# Mutational analysis of a minibinder against an alpha/beta fold hydrolase

The site on this alpha/beta fold hydrolase from Enterobacterales poses a problem of mixed chemistry. Aromatic and sulfur-containing side chains lie beside charged ones, and helical segments adjoin proline-bearing loops. A binder has to cover this uneven surface while paying for the water it displaces from polar groups.

Target sequence: MPLTSGIPQLSYVAEGKGPLVIMLHGLLMEGKSWFENGFSSVFSPFSHVVCPDLLGHGESEKSRVEELYTQQNQALSIVKIMDDLGYEKASVIGYSSGAWVGLGLLNHYSERLNSIVLGGWDFMNGLPDTPEGKLSFDMFMSYARCTAPELTSGISMEAQESARCFFNELRKYRRTKESLFPNKTPILIWGGASDPYYASMVETAQQHGLSMITGKGDHLSELSNPNKSSIHEILRFIESHEPSKSPVTFSSKYKSQ

Starting minibinder, 63 residues: MISRERLRELVERFLERMERALDFLKEEAEETGESAPDVVEEFRDVVAFGLAELGEFIRSAER

Co-folded model of the target and the binder:
């Protein structure tokens, strides 16, 4: 599918050579978080690891145009990275809002995927329901300030408004379509046992016959401080679904490694 | 059915998190000059989200 004009080019950090593995961060984080948590270093000896800053985050554009944040448009921005690097297929790891973007890839661009790992997302309900209704951005930010201040300290007004646009599109999520999970693309579910939405992730995996990896963390710590055993299980899953018969011609476009 | 002991454990952890969140907000307000009504409004939002998470933990404990 050709790239649409007007979809921003995302900034990314990259390391390694070989099959493409794209890692998608959660809200208020950035691509380098996958390097800082030790996750990408397990992959980079065997893979071309690419960790974009999703729209509104890190060094990527901080747009207030909410239409750019739709699940489909954000998935297209990932496909643009693949096209720019000269890859027809990639393996994808997405966590929380990154898993939501990954669902966009699965729904609209599954032919571009070797496999996908979807972590830290409630596939039944999306964002949680509170006594006052579906989680709002203001509630999310208040909670994040108290429970994960490292994600919110120093955030500019511009970055807050772009995160709000991103959040508003996340907030539209409704149950994953049943047809999506019977899918030719191999899917692995990933969740921490202490995540309040862990049971929902387990139920989704069971209902759709999907494999699942269970870590020990809560919603944030499973991404920020993952168990090495979980990372290695994810690596095994991804490697088992990579085609090794025909080398892909690689672009030399890299950010500093 | 969730046991009374398990329920108590979950509620106690929730309360500890809410107390820490309130302490954090009060300390930050002293540094920034935020008014007491603004602190209360923000804490209400934290409680609302925390209650959603508590509800999910309780539901999970019944499985």
């Amino acid at each position: 599918m050709p790239l649409t004009s007007g979809i921003p080019q995302l900034s990314y950090v990259a390391e390694g050579k070989g099959p493409l593995v794209i890692m998608l961060h959660g809200l208020l984080m950035e691509g380098k978080s996958w390097f800082e948590n030790g996750f990408s270093s397990v992959f980079s000896p065997f893979s071309h690891v690419v960790c974009p800053d999703l729209l509104g985050h890190g060094e990527s554009e901080k747009s207030r145009v909410e239409e750019l944040y739709t699940q489909q448009n954000q998935a297209l921005s990932i496909v643009k990275i693949m096209d720019d690097l000269g890859y027809e297929k990639a393996s994808v790891i997405g966590y929380s809002s990154g898993a939501w973007v990954g669902l966009g890839l699965l729904n609209h661009y599954s032919e571009r995927l070797n496999s996908i790992v979807l972590g830290g997302w409630d596939f039944m309900n999306g964002l949680p329901d509170t006594p006052e209704g579906k989680l709002s951005f203001d509630m999310f930010m208040s909670y994040a300030r108290c429970t994960a201040p490292e994600l919110t300290s120093g955030i500019s007004m511009e970055a807050q408004e772009s995160a709000r646009c991103f959040f508003n599109e996340l907030r539209k999520y409704r149950r994953t379509k049943e047809s999506l999970f019977p899918n030719k693309t191999p899917i692995l579910i990933w969740g921490g046992a202490s995540d309040p939405y862990y049971a929902s992730m387990v139920e989704t995996a069971q209902q759709h016959g999907l494999s699942m990896i269970t870590g020990k963390g809560d919603h944030l710590s499973e991404l920020s401080n993952p168990n090495k055993s979980s990372i290695h299980e994810i690596l095994r899953f991804i490697e088992s679904h990579e085609p090794s018969k025909s080398p892909v011609t690689f672009s030399s476009k890299y950010k500093s490694q | 059915m969730i046991s009374r002991e398990r329920l108590r454990e979950l509620v106690e952890r929730f309360l500890e998190r809410m107390e820490r969140a309130l302490d954090f907000l009060k300390e930050e307000a002293e540094e920034t000059g935020e008014s007491a009504p603004d602190v209360v409004e923000e804490f209400r939002d934290v409680v609302a989200f925390g209650l959603a998470e508590l509800g999910e933990f309780i539901r999970s404990a019944e499985r």

Nothing here is measured in a laboratory: both the structures and the effects of mutations are computed. The binder meets the target with two helices. Residues numbered up to 63 are the binder's, and those above 100 are the target's. Each mutant is made from and compared with the parent sequence, the best design at that point, which is replaced only when a mutant is predicted to bind better.

## 1. D45M+F49V

With D45M+F49V, binding is expected to increase relative to the starting design. Both positions lie on helix 2. D45 touches target M139 but sits near the like charge of E132, whereas neutral M45 lies against D138 and M139. The bulky F49 contacts P128, L135, F140 and Y143, while V49 settles on M139 and Y143. Relief of repulsion and a better steric fit may both contribute. This mutant becomes the parent sequence.

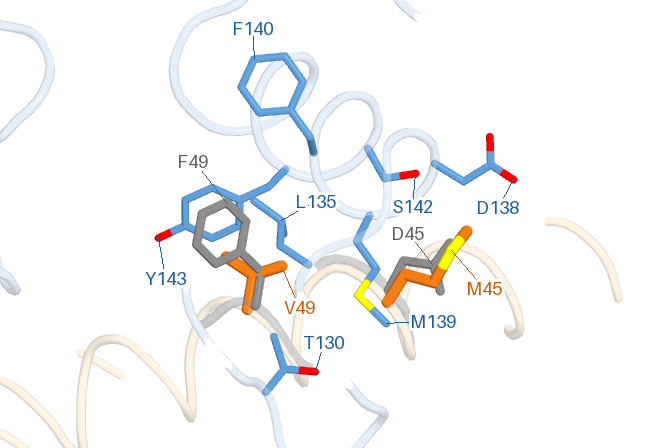
F49V and D45M, with old side chains in gray, new ones in orange and target residues, including L135, D138, M139 and Y143, in blue. Throughout, dashed lines are the polar contacts of just the one model drawn; some don't hold up in repeat predictions, and the text doesn't count them.

## 2. F24S+V46I

Following F24S+V46I, the binder is predicted to hold the target far less tightly. On helix 1, F24 covers target R145 and C146, but serine only grazes C146. On helix 2, I46 keeps the valine's contacts with S142 and Y143 and adds C146. Loss of the aromatic cover is a plausible cause, although crowding by isoleucine cannot be excluded.

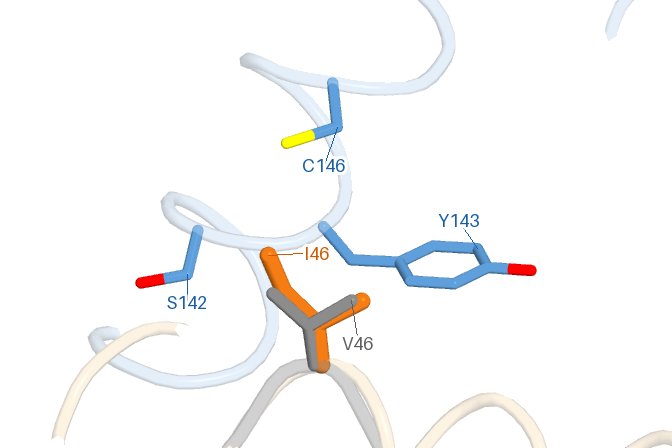
V46I with target S142, Y143 and C146.

## 3. E28F+V46I

Upon E28F+V46I, the modelled complex forms far less readily. In the parent sequence, E28 on helix 1 makes a salt bridge with target R145, and V46 rests on S142 and Y143. The mutant cannot be placed reliably, so its contacts are unknown. Phenylalanine cannot retain the ion pair, but its effect is not separated from that of V46I.

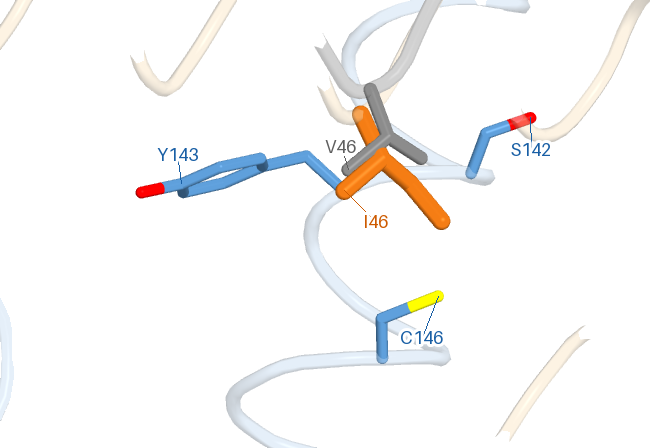
V46I laid onto the earlier design's pose, beside target S142, Y143 and C146.

## 4. F24Y+A48H

If F24Y+A48H is introduced, binding is predicted to weaken. Y24 preserves the ring's contacts with target R145 and C146 and also reaches P149. On helix 2, H48 touches P131 as well as E132, the alanine's partner. Both side chains therefore meet more of the target, and the contacts alone do not explain the decline.

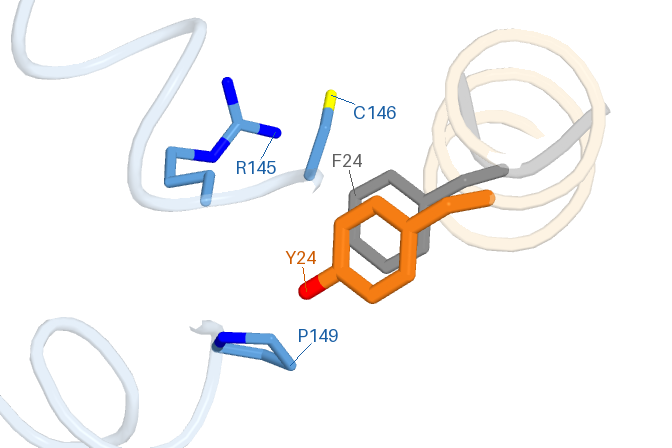
F24Y with target R145, C146 and P149.

## 5. M45N

For M45N, binding is expected to stay level with the parent sequence. Asparagine keeps target M139, gives up D138 and forms a hydrogen bond to S142, while binder E42 loses its own bond to that serine. Elsewhere, V46 gains contact with C146 and R63 pairs with E203. The exchanges appear to balance, suggesting that position 45 need not be hydrophobic. M45 is retained.

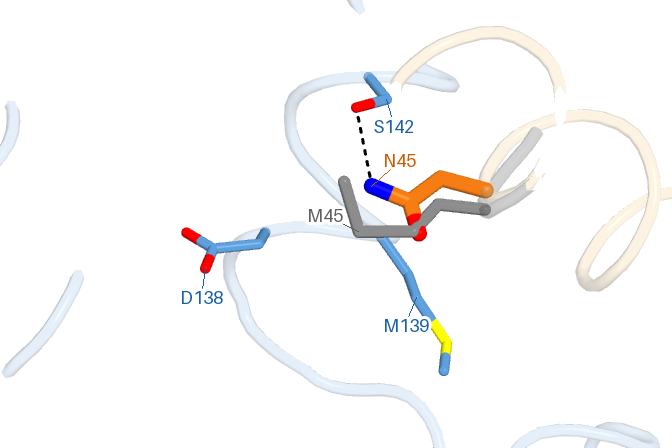
M45N with target D138, M139 and S142.

## 6. M45D+V49Y

Following M45D+V49Y, the binder is predicted to bind much less tightly. D45 keeps only target M139 and returns a negative charge to an acidic neighbourhood. Y49 leaves M139 and contacts L135, F140 and Y143, much as the original phenylalanine does. Binder R63 gains a salt bridge with E203, but E56 approaches the like charge of D122 and E42 loses its hydrogen bond to S142. An acid at 45 combined with a large ring at 49 again seems unfavorable.

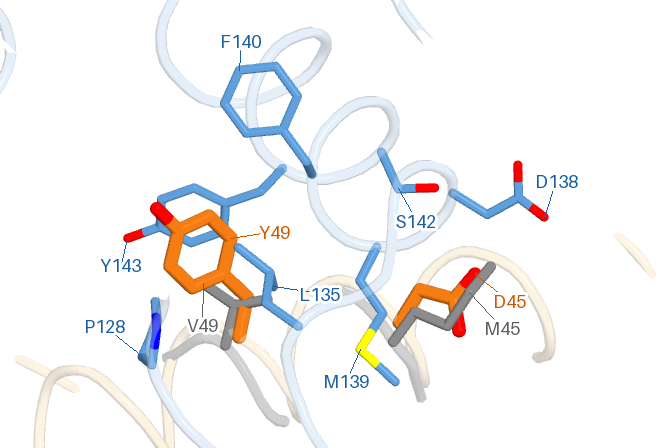
V49Y and M45D with target residues including L135, D138, M139, F140 and Y143.

## 7. R17V+R44N

Upon R17V+R44N, the complex is computed to form far less readily, and no dependable binding geometry emerges. In the parent sequence, R17 on helix 1 only brushes target Y143, whereas R44 on helix 2 forms a salt bridge with E132. Removing that pair, or positive charge in general near an acidic surface, may account for the loss.

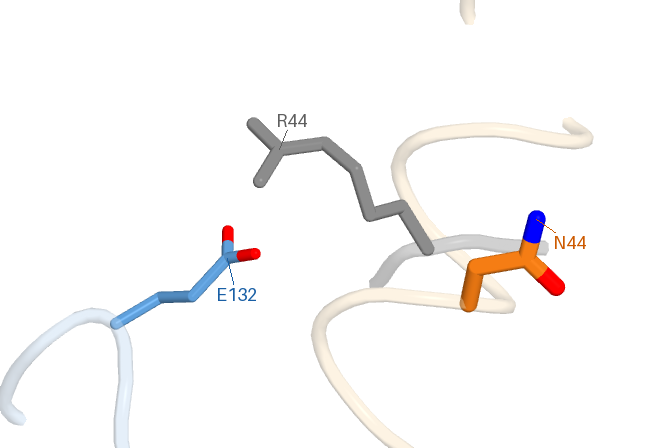
R44N laid onto the earlier design's pose, beside target E132.

## 8. F24D

If F24D is introduced, predicted binding weakens sharply. The phenyl ring that lies across target R145 and C146 gives way to a short carboxylate, and the binder's placement becomes uncertain. This single mutation shows that position 24 matters. It apparently needs broad nonpolar contact, for which a charge opposite to that of R145 is no substitute.

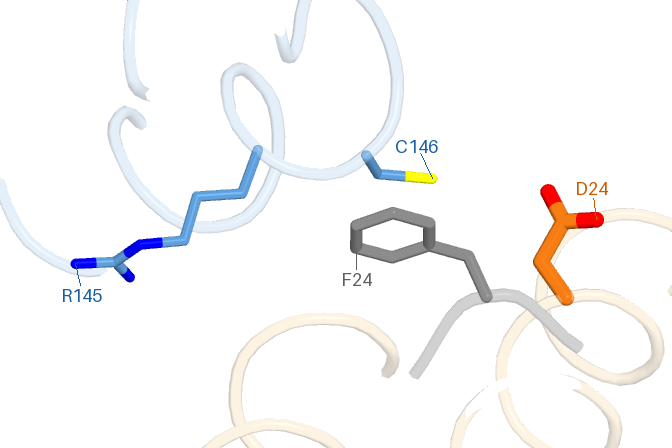
F24D with target R145 and C146.

## 9. A52G+E53M

With A52G+E53M, expected binding matches that of the parent sequence. On helix 2, A52 rests on target T130, while glycine only skims D129, T130 and P131. M53 keeps the glutamate's packing against Y143 and P196 without its hydrogen bond to Y143. Binder R63 gains A199 and E56 loses Y197. The hydrogen bond seems dispensable in this pairing, and neither mutation is carried forward.

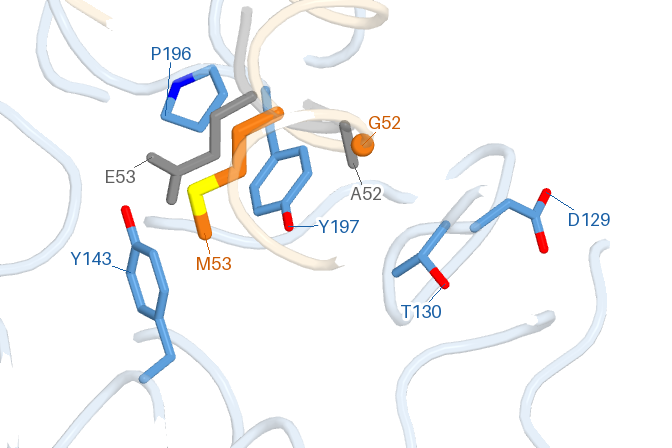
E53M and A52G with target D129, T130, Y143, P196 and Y197.

## 10. E28W+V49L

Following E28W+V49L, the binder is predicted to grip the target far less tightly, and its new contacts cannot be assigned with confidence. Tryptophan removes the charge that pairs with target R145, and leucine enlarges a side chain seated against M139 and Y143. Both mutants lacking E28 fare badly, which points to the salt bridge, but each carries a second mutation.

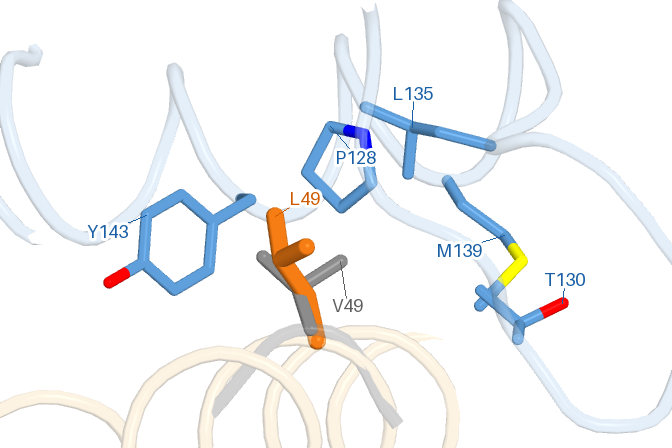
V49L with target P128, T130, L135, M139 and Y143.

## 11. E53P+S60E

Upon E53P+S60E, the modelled complex forms much less readily. P53 retains target P196 but loses Y143. Position 60, late in helix 2, remains marginal, moving from P196 and A199 to A199 and S200. Although V46 gains C146, binder E56 and F57 both lose P196, and F57 also loses S194. Proline lacks a backbone amide hydrogen and may distort this end of the helix.

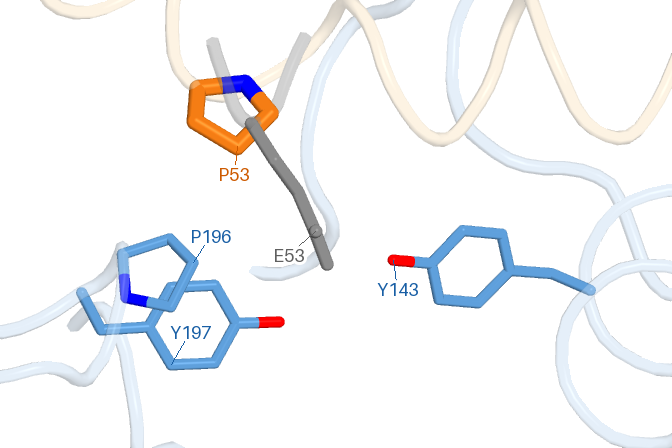
E53P with target Y143, P196 and Y197.

## 12. R17M

If R17M is introduced, binding is predicted to stay about the same. Arginine makes only glancing contact with target Y143, and methionine does likewise with Y143 and T147. The charge at 17 thus appears unnecessary, which shifts suspicion in mutant 7 toward R44N, although valine may carry its own cost in a helix. R17 is retained.

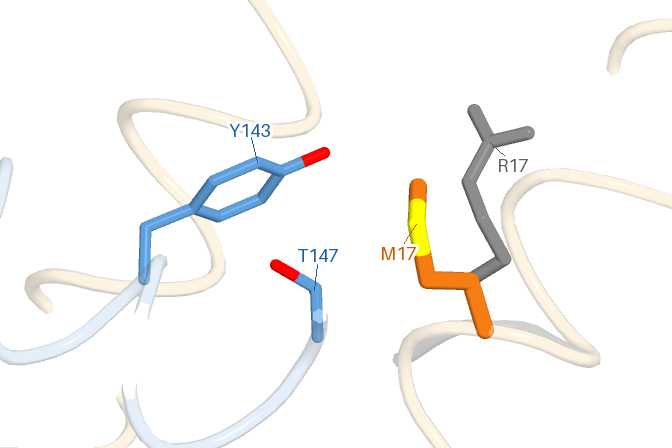
R17M with target Y143 and T147.

## 13. E56M

With E56M, binding is expected to increase relative to the parent sequence. This helix 2 glutamate lies against target P196 and Y197, and methionine keeps both while extending to P128. A flexible nonpolar chain probably suits these proline and tyrosine rings better than a carboxylate, which is costly to withdraw from water. E56M joins D45M+F49V in the parent sequence.

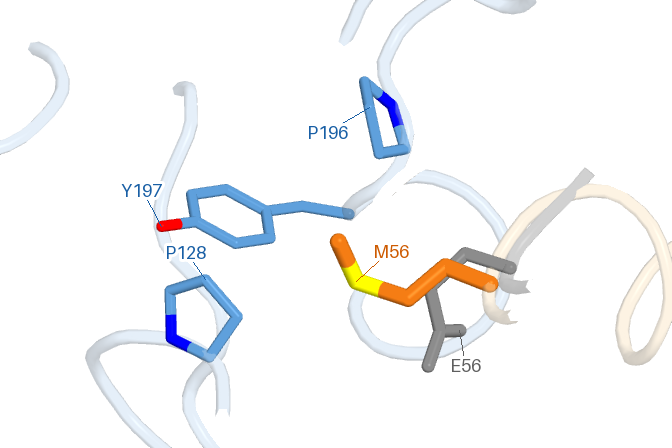
E56M with target P128, P196 and Y197.

## 14. E53T

Following E53T, the binder is predicted to bind less tightly. Threonine keeps target P196 but loses both packing and hydrogen bonding with Y143. Contacts also shift elsewhere: binder R6 and L10 reach S194 and R17 pairs with D218, while A21 leaves C146, V49 leaves L135 and E42 loses its bond to S142. Since mutant 9 tolerates losing the Y143 hydrogen bond, this wider rearrangement may be the more relevant change.

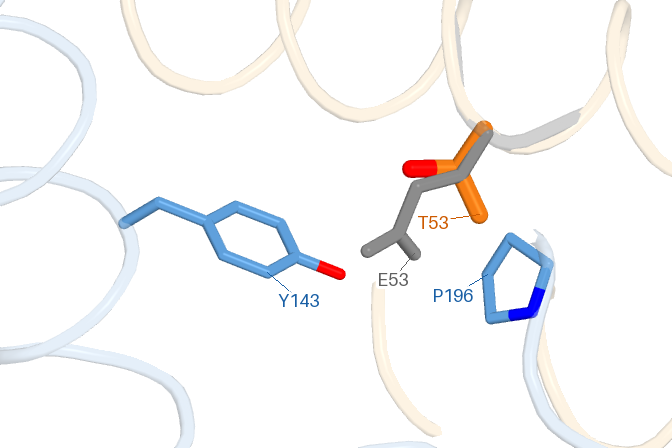
E53T with target Y143 and P196.

## 15. E53V+F57N

Upon E53V+F57N, the complex is computed to form more readily. V53 has only faint contact with target Y143 and P196. Further along helix 2, F57 spans S194, D195 and P196, whereas N57 touches P196 alone. Binder M45 loses contact with S142, but S60 gains a hydrogen bond to the backbone of A199. Smaller side chains may let the helix end seat better, though neither mutation can be credited separately. Both enter the parent sequence.

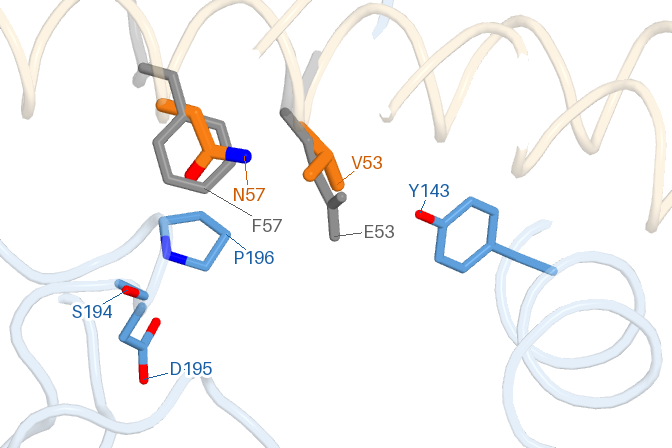
F57N and E53V with target Y143, S194, D195 and P196.

## 16. R8Q

If R8Q is introduced, predicted binding is essentially unchanged. Neither arginine nor glutamine at this early helix 1 position makes a persistent contact with the target, consistent with the neutral result. The parent sequence keeps R8.

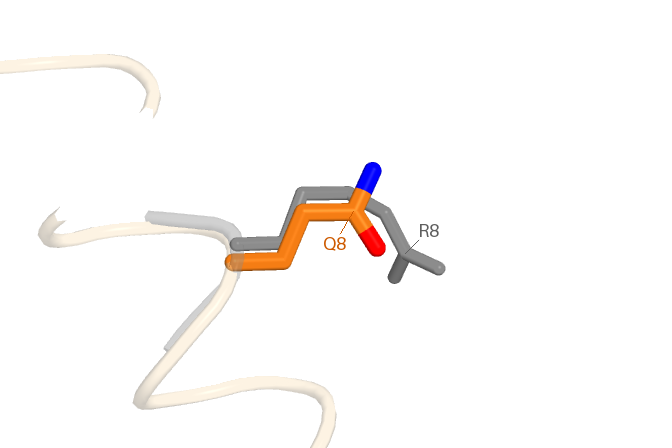
R8Q, with no target residue close enough to be drawn.

## 17. F24E+G50A

With F24E+G50A, binding is expected to fall far below that of the parent sequence. E24 has no stable contact in place of the ring's hold on target R145 and C146. Its helix 1 neighbours also detach, with R17 losing T147 and both A21 and L25 losing C146, although V46 gains that cysteine. Position 50 on helix 2 merely brushes Y143 before and after. Given the F24D result, F24E is the likelier cause.

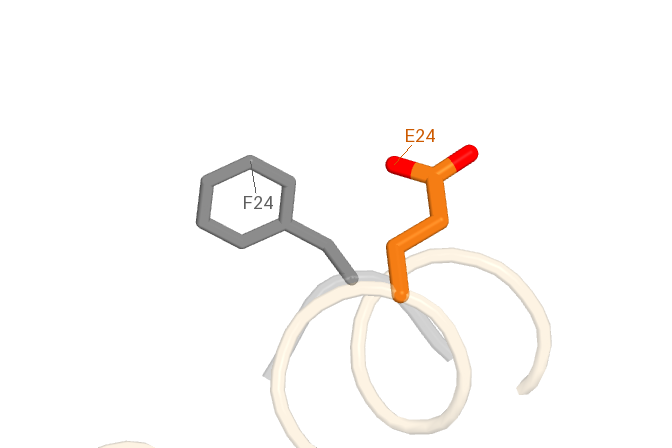
F24E, with the old binder laid onto the new pose and no target residue close enough to be drawn.

## 18. A21D

Following A21D, the binder is predicted to hold the target less tightly. This helix 1 position still contacts target C146, but the hydrogen bonds from E42 to S142 and from S60 to A199 disappear. A carboxylate probably fits poorly in the nonpolar cluster around the cysteine, and A21 is retained.

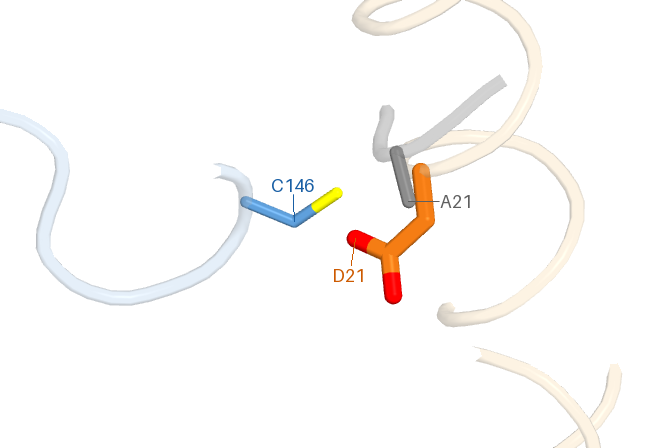
A21D with target C146.

## The resulting design and what the target favors

The best design overall is mutant 15, which carries D45M+F49V+E53V+E56M+F57N. It is predicted to bind far better than the starting design, and its interface is modelled with confidence.

Final sequence: MISRERLRELVERFLERMERALDFLKEEAEETGESAPDVVEEFRMVVAVGLAVLGMNIRSAER

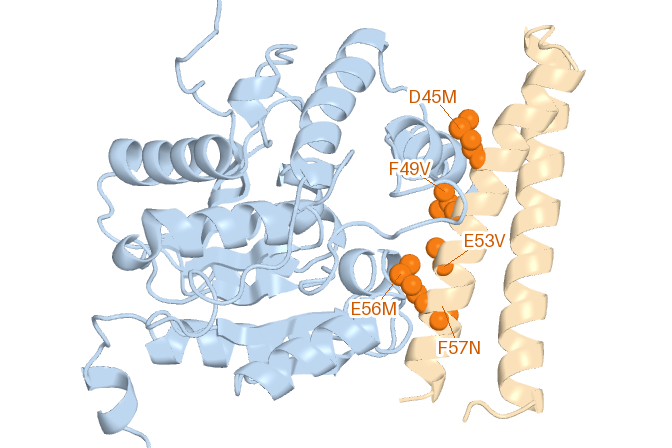
The whole final complex, with the target in pale blue, the binder in pale orange and side chains that differ from the start as orange spheres.

On helix 1, the predictions favor a nonpolar cluster of A21, F24 and L25 around target C146, with the strongest evidence for phenylalanine at 24. They also favor keeping the flanking ion pairs, E28 and E42 with target R145 and R44 with target E132, although no single mutation isolates these.

On helix 2, the favored pattern is a neutral side chain at 45, where methionine and asparagine perform alike, compact valines at 46 and 49 against target Y143, and methionine at 56 among P128, P196 and Y197. V53 and N57 are favored as a pair, accompanied by the hydrogen bond from S60 to the target backbone.

The predictions argue against acids at 21 or 24 and against threonine alone at 53. With less certainty, because the mutations come in pairs, they also disfavor proline at 53, aromatic replacements for E28, isoleucine at 46, and an acid at 45 together with a bulky ring at 49. Throughout, they favor matching local charge and shape over simply touching more of the target.